Q: What is the target, and where does the binder sit?

A: It is aspartate 1-decarboxylase, the enzyme that makes beta-alanine. The binder, a helical miniprotein of 91 residues, lies against a lysine-rich surface around a strand near the target's C-terminus. Every structure and outcome here is computed, not measured.

Q: The target sequence is: MRTYLKSKIHNAIVTEANLRYVGSITIDEALMEKADISEYEKVLVVDNTNGNRLETYVIKGKKKSGKICMNGGSAHLIKKGDEIIIMTFQTTDVPKKPKIIIVDKNNRFVKYTKEQLEDLKGASC

The starting binder is: SSPQEIMEDYADDLMEVLFASADGVLSEKTALAKLRKILEKYKGDKDALVNLVEERLNVVFSAGNPEHLQYEGFLKRMVKEMRKVVKELNQ

This is the structural model for those sequences.
């Protein structure tokens, strides 16, 4: 078995960072549905603004709210207004094509990307 | 789902078809047929739905990403085609 990319949200903007909640990331349910991300699923969050990265789990946010909230200890590393990438992975012998979405600056779904398993096997540049 | 959430789901479906066409995944003819079907199925204010899609496209273009900007002319033309379809469907 190998670990493959399962889901990815590109260019999301952190709307809130709150130290007072349990460590997690709250994600707008509409984006979770588009990217095939479940509540409590483990995610890797990469911050394009400051270079930090962390692993956490997902809490469902209000559908169509555009909410992306860093909760608890994760708010030390990733701040309101930061641009992030959210990824989840699958460990399997039979990988499915990943679901990769791009969002706009309001965290609204724009499109699925052309990033596919064949592109991940080789560099495009 | 609220009426607003329903309209936003239809807008997502329209956005997906528009960018699939821009990315060359769908021919323009196939994309227009799919857009028409989505607009036909939406039972609310179809002009408001197209306005929402146009607003979302403008947000995307305002970010200045060259990959998206190369499609701006094509996508604006497709919005005009959707408005023609809505005019036909509202008659």
């Amino acid at each position: 078995m190998r670990t493959y990319l399962k889901s990815k949200i590109h260019n999301a903007i952190v709307t809130e960072a709150n130290l007072r909640y349990v460590g997690s990331i709250t994600i707008d349910e509409a984006l979770m549905e588009k990217a095939d991300i479940s509540e409590y699923e483990k995610v890797l969050v990469v911050d394009n603004t400051n270079g930090n990265r962390l692993e956490t789990y997902v809490i469902k946010g209000k559908k169509k709210s555009g909410k992306i909230c860093m909760n608890g200890g994760s708010a030390h590393l990733i701040k309101k207004g930061d641009e992030i990438i959210i990824m989840t992975f699958q460990t399997t012998d039979v990988p499915k094509k990943p679901k990769i979405i791009i969002v706009d600056k309001n965290n609204r779904f724009v499109k699925y990307t052309k990033e596919q398993l064949e592109d991940l096997k080789g560099a495009s540049c | 789902s609220s009426p607003q959430e329903i309209m936003e789901d239809y807008a997502d479906d329209l956005m997906e078809v528009l960018f699939a066409s821009a990315d060359g995944v769908l021919s323009e003819k196939t994309a227009l047929a799919k857009l028409r079907k989505i607009l036909e199925k939406y039972k609310g204010d179809k002009d408001a739905l197209v306005n929402l899609v146009e607003e979302r496209l403008n947000v995307v273009f305002s970010a200045g990403n060259p990959e998206h900007l190369q499609y701006e002319g094509f996508l604006k033309r497709m919005v005009k085609e959707m408005r023609k379809v809505v005019k036909e469907l509202n008659q």

How do they meet?

A: Acidic residues on the binder's first helix face target lysines, while binder M15, F19 and V60 cover target V110. Each round makes substitutions in the template, the best binder so far, and is judged against it.

Q: Round one is A63E, in the third helix, where alanine has no lasting target contact. Is this a worse binder?

A: No, it is predicted to bind better, and becomes the template. The glutamate rests against target D104 and K105 and hydrogen-bonds to the K105 backbone, probably helping because it reaches where alanine cannot.

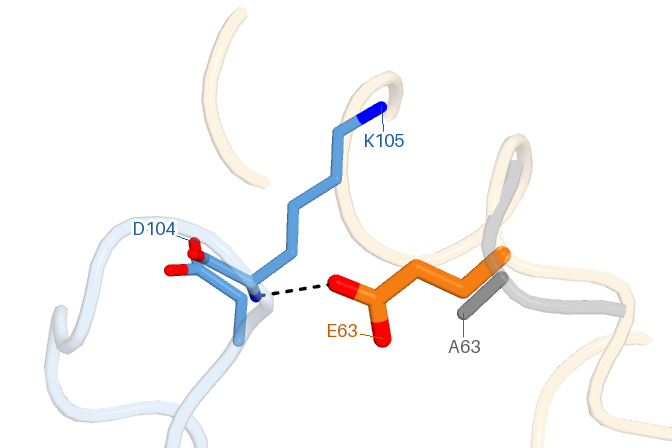
A63E beside target D104 and K105, with the old side chain gray, the new one orange and target residues blue. Here and below, any dashes link polar atoms that lie close in one sampled model; the text follows the consensus of the predictions, so the two can differ.

Q: E5, in the first helix, leans on target K64. Does E5H favour or disfavour binding?

A: It disfavours predicted binding. Histidine still touches target K64, but presumably offers that lysine less attraction than a negative charge does.

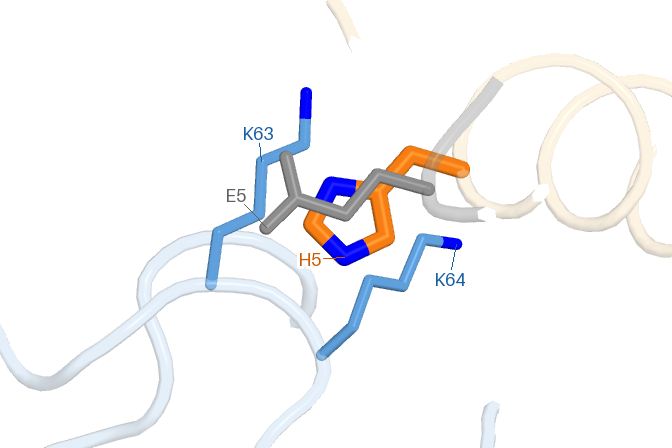
E5H with target K63 and K64.

Q: E8 touches target K64 and shares a backbone hydrogen bond with it. Does E8M weaken or strengthen binding?

A: It weakens modelled binding greatly. The binder takes a different pose, with methionine against target N106 and R108. The glutamate may help hold the helix in register.

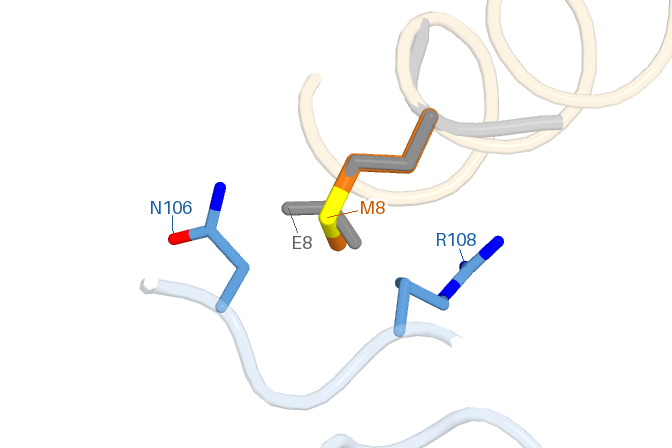
E8M with target N106 and R108, the old binder overlaid on the new pose.

Q: V60, in the third helix, sits against target V110. If V60I were the only difference, would binding stay the same?

A: No, it is predicted to fall sharply. Isoleucine keeps that contact and binder S62 gains a hydrogen bond to target K105, but binder E5 and E16 lose touch with target K64 and F109, respectively. The added bulk may nudge the first helix away.

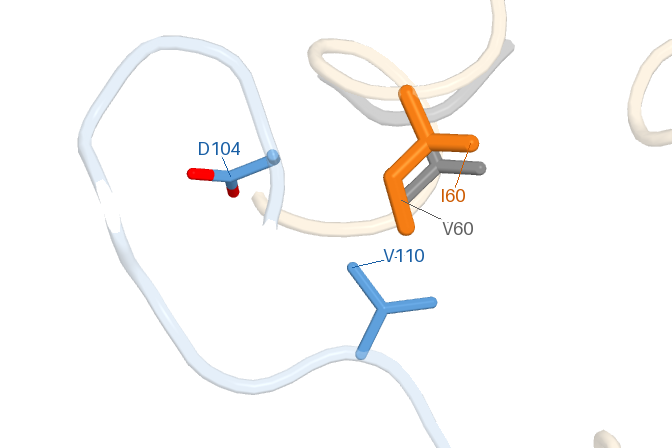
V60I with target D104 and V110.

Q: Back to E8 and its hold on target K64. Is E8I a good or bad idea?

A: Bad; computed binding drops. Isoleucine touches the lysine without the hydrogen bond. Binder V25 reaches target K114, but binder D12 loses its salt bridge to target K64. Both replacements at position 8 suggest that this lysine prefers an acidic neighbour.

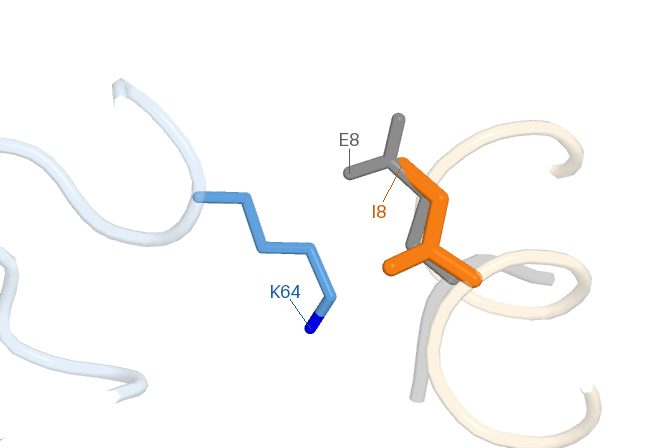
E8I with target K64.

Q: E16, in the first helix, forms a salt bridge with target K34 and lies against target F109 and Y112. Does E16I make a worse binder?

A: No, a better one in the prediction, so it joins the template. Isoleucine gives up the salt bridge but keeps both aromatic contacts, which likely suit a hydrocarbon side chain. Although binder E5 leaves target K64, the binder's loop engages: V25 meets target L117 and K121, and L26 meets target L120.

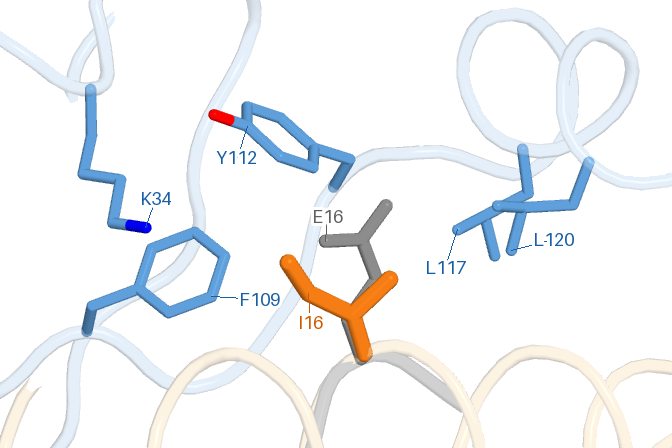
E16I with target K34, F109, Y112, L117 and L120, the old binder overlaid on the new pose.

Q: D12, in the first helix, forms salt bridges with target K34 and K64 and touches target F109. How does D12E bear on binding?

A: It strongly disfavours binding in the model, which cannot place the binder reliably. The charge is unchanged, so the extra length is the likely problem.

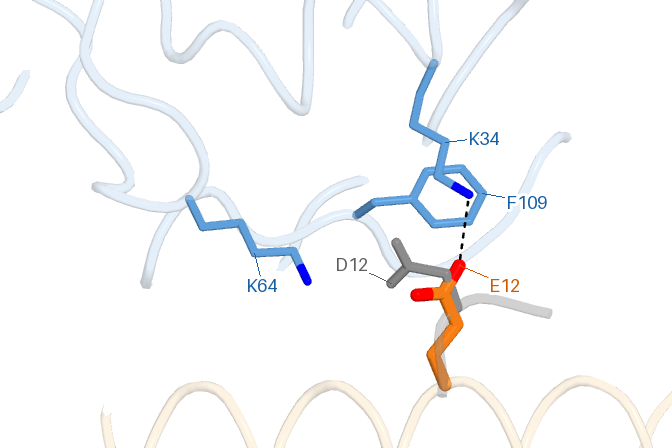
D12E with target K34, K64 and F109.

Q: Now take D12M with V60I, changing that same aspartate and the valine against target V110. Weaker or stronger?

A: Much weaker, by prediction, with no trustworthy pose. Methionine cannot form the salt bridges, but V60I has already hurt alone, so the blame cannot be divided.

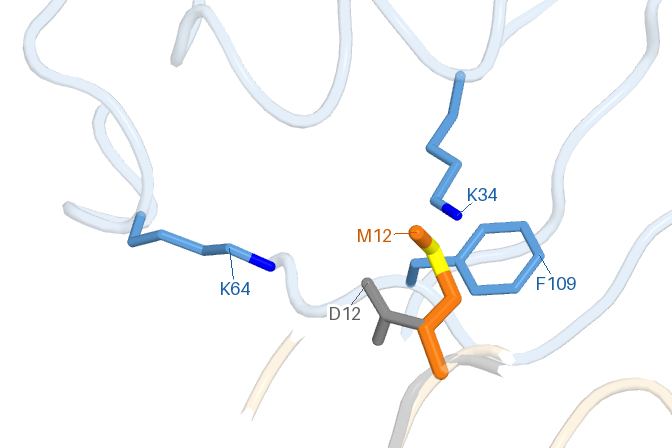
D12M with target K34, K64 and F109, the variant overlaid on the earlier pose.

Q: E63 hydrogen-bonds to the backbone of target K105 and touches the similarly charged target D104. With only E63M, would binding stay the same?

A: Yes, about the same is expected, and the template keeps glutamate. Methionine touches both residues, though the hydrogen bonds from binder E63 and S62 to target K105 disappear. Relief from charge repulsion may offset that loss.

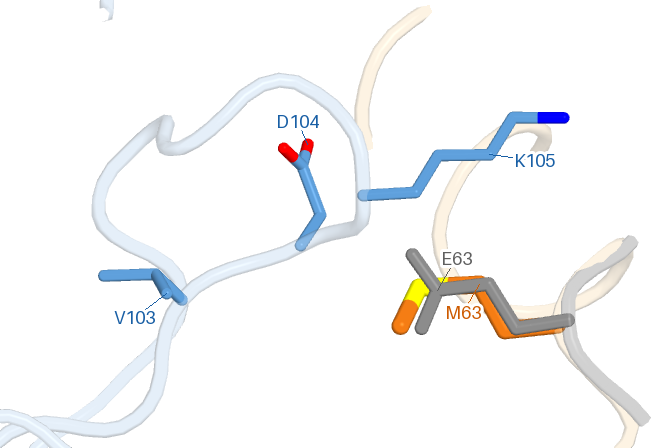
E63M with target V103, D104 and K105.

Q: D23, ending the first helix, forms a salt bridge with target K111 and touches target K114. K37, in the second helix, grazes target C125. Is D23M with K37F a good idea?

A: A bad one; predicted binding plunges and the pose becomes uncertain. Losing the salt bridge is a plausible cause, but neither substitution is tested alone.

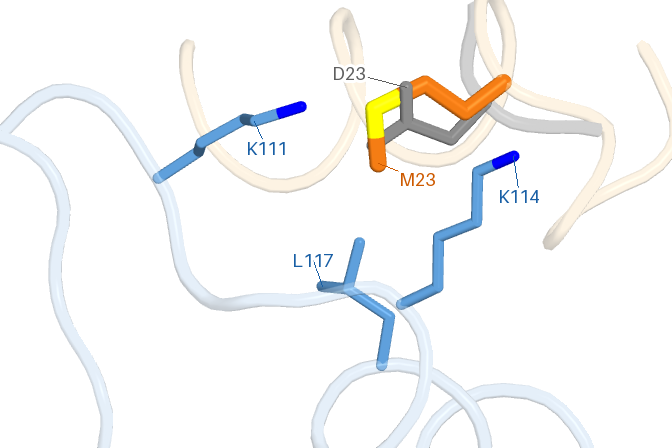
D23M with target K111, K114 and L117, the variant overlaid on the earlier pose.

Q: M15, in the first helix, covers target V110. Is the binder worse after M15K?

A: Yes, it is predicted to bind worse. Lysine hydrogen-bonds to the backbone of target F109, and binder R56 meets target R108, but position 15 no longer covers the valine. Polar contact seems a poor trade for that hydrophobic one.

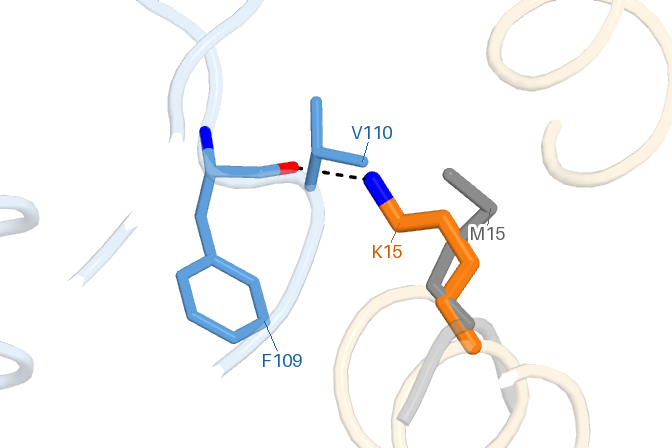
M15K with target F109 and V110.

Q: Return to E63, beside target D104 and K105. Does E63R favour or disfavour binding?

A: Neither, in the model, so glutamate stays. Arginine touches target N11 and K105, hydrogen-bonds to the backbones of target N11 and V103, and forms a salt bridge with target E83, while binder D23 leaves target K114. Acidic, neutral and basic residues fare alike here, suggesting that reach matters more than charge.

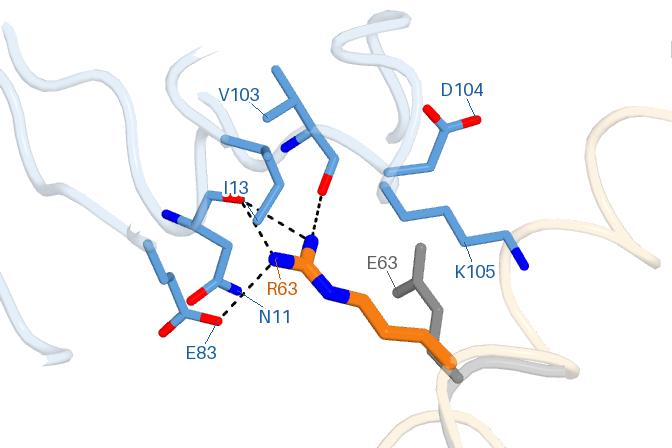
E63R with target N11, I13, E83, V103, D104 and K105.

Q: In the first helix, M7 has no lasting target contact, while F19 lies on target V110 and K111. Does M7L with F19W weaken or strengthen binding?

A: It strengthens predicted binding, and both enter the template. Leucine stays clear of the target, and tryptophan keeps phenylalanine's partners. Binder D23 loses touch with target K114, and binder S62 loses its hydrogen bond to target K105. The larger ring may cover the strand better, but neither substitution can be credited separately.

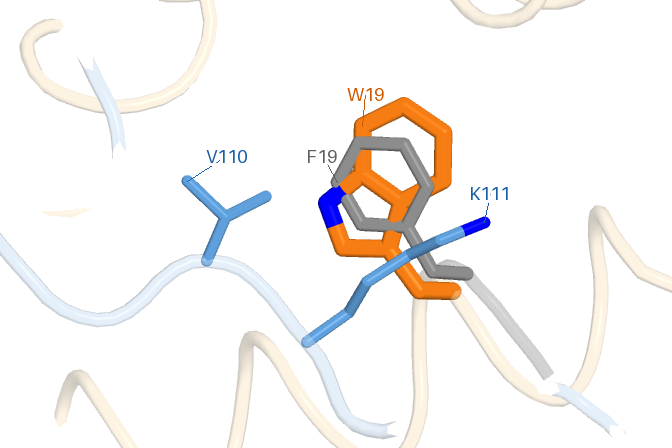
F19W with target V110 and K111.

Q: I6, also in the first helix, has no regular target partner. Would I6V alone leave binding unchanged?

A: Yes, roughly, in the prediction, and it is not kept. Valine also stays off the target, so trimming this side chain apparently matters little.

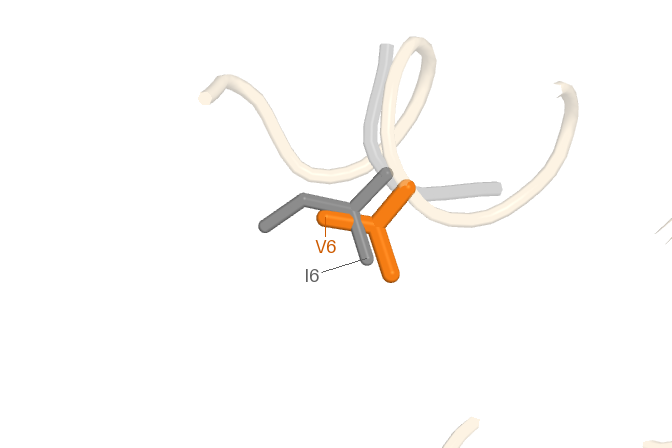
I6V, with no target residue near enough to show.

Q: T30, in the second helix, and N65, in a loop, both lack steady target contacts. Is T30A with N65D good or bad for binding?

A: Bad; modelled binding falls steeply. Neither new residue engages the target, so the contacts leave this unexplained.

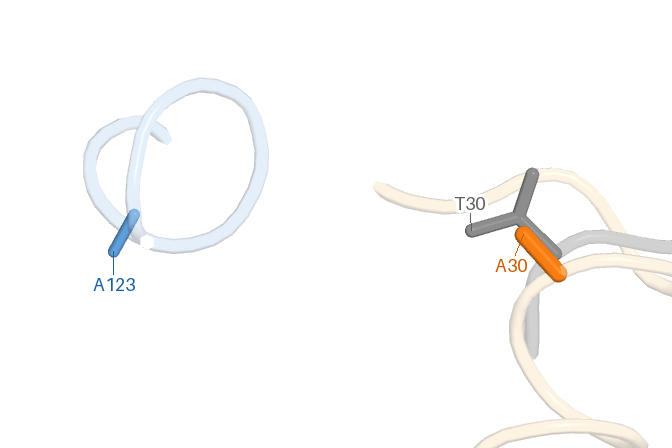
T30A with target A123.

Q: I16 rests against target F109 and Y112. Does I16K make a worse binder?

A: Yes, far worse by prediction. Lysine keeps target Y112 and reaches target L117 and L120, but leaves target F109. With isoleucine beating both glutamate and lysine, this pocket appears to prefer an uncharged, hydrophobic occupant.

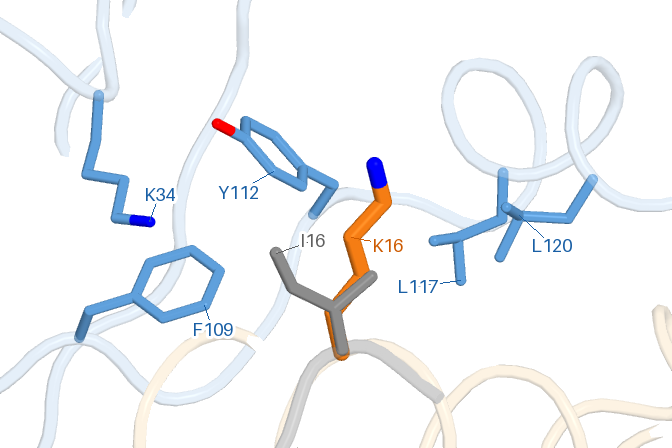
I16K with target K34, F109, Y112, L117 and L120.

Q: The binder's own K34, in its second helix, brushes target L120, A123 and C125. Does K34R favour binding or disfavour it?

A: It disfavours computed binding. Arginine hydrogen-bonds to the backbone of target L120, but binder D12 loses its salt bridge to target K34, which may outweigh the gain.

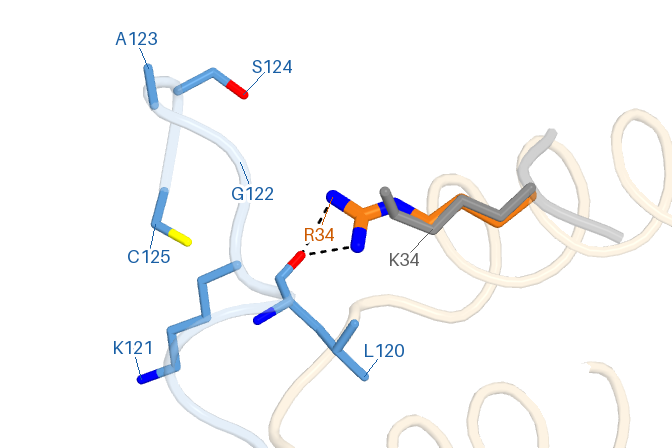
Binder K34R with target L120 through C125.

Q: D12 pairs with target K34 and K64, and E63 lies against target D104 and K105. Does D12E with E63Y weaken or strengthen binding?

A: It is predicted to weaken it greatly. Yet E12 keeps aspartate's contacts, tyrosine hydrogen-bonds to the backbones of target D104 and K105, and binder R56 meets target R108. The contacts do not explain the drop. D12E is the suspect, having hurt alone in an earlier template, but tyrosine may contribute.

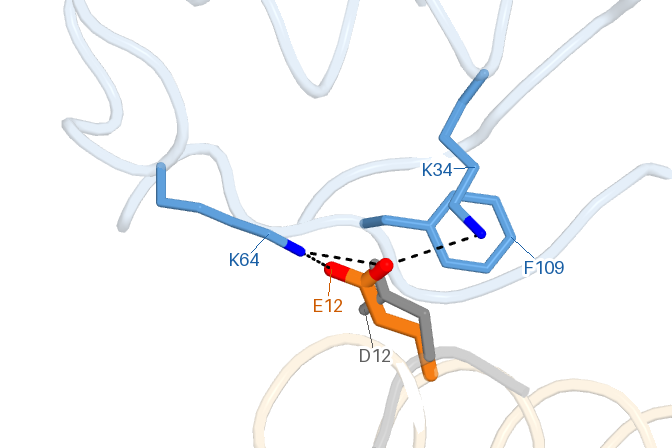
D12E with target K34, K64 and F109.

Q: V60 still sits against target V110. If V60I were the only difference from the present template, would binding stay the same?

A: No, it is again expected to decrease, though less severely. Isoleucine touches target D104 as well as V110, while binder V25 loses target K114. As before, extra bulk here seems to loosen contacts elsewhere.

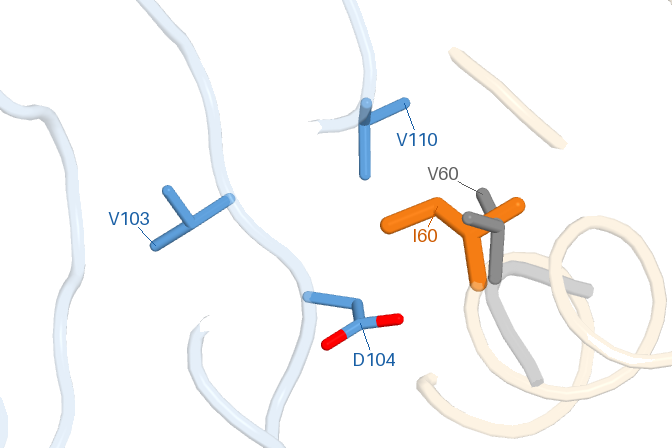
V60I with target V103, D104 and V110.

Q: Which design is best overall?

A: The one carrying M7L, E16I, F19W and A63E. It is predicted to bind far better than the starting binder, with a confidently modelled interface.

Its sequence is: SSPQEILEDYADDLMIVLWASADGVLSEKTALAKLRKILEKYKGDKDALVNLVEERLNVVFSEGNPEHLQYEGFLKRMVKEMRKVVKELNQ

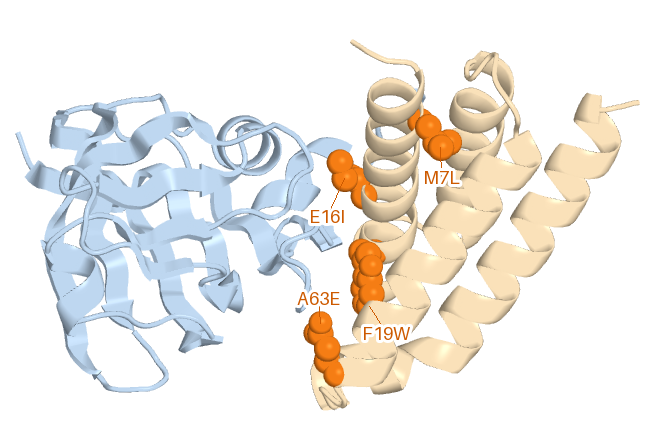
The final complex, with the target pale blue, the binder pale orange and the side chains changed from the start as orange spheres.

Q: So what does this target want from a binder?

A: The predictions favour a hydrophobic centre flanked by acidic residues. Binder M15, W19 and V60 cover target V110, and binder I16 meets target F109 and Y112. Binder V25 and L26 extend that surface onto the target's C-terminal helix.

Around the centre, binder E8 and D9 face target K64, binder D12 pairs with target K34 and K64, and binder D23 pairs with target K111. Glutamate also beats histidine at binder position 5. Binder position 63 seems to want a side chain long enough to reach target K105, whatever its charge.

The predictions argue against charge at binder position 16, lysine at 15, hydrophobic replacements at 8, and arginine at 34. They also discourage even one extra carbon at binder D12 or V60, however conservative the substitution looks.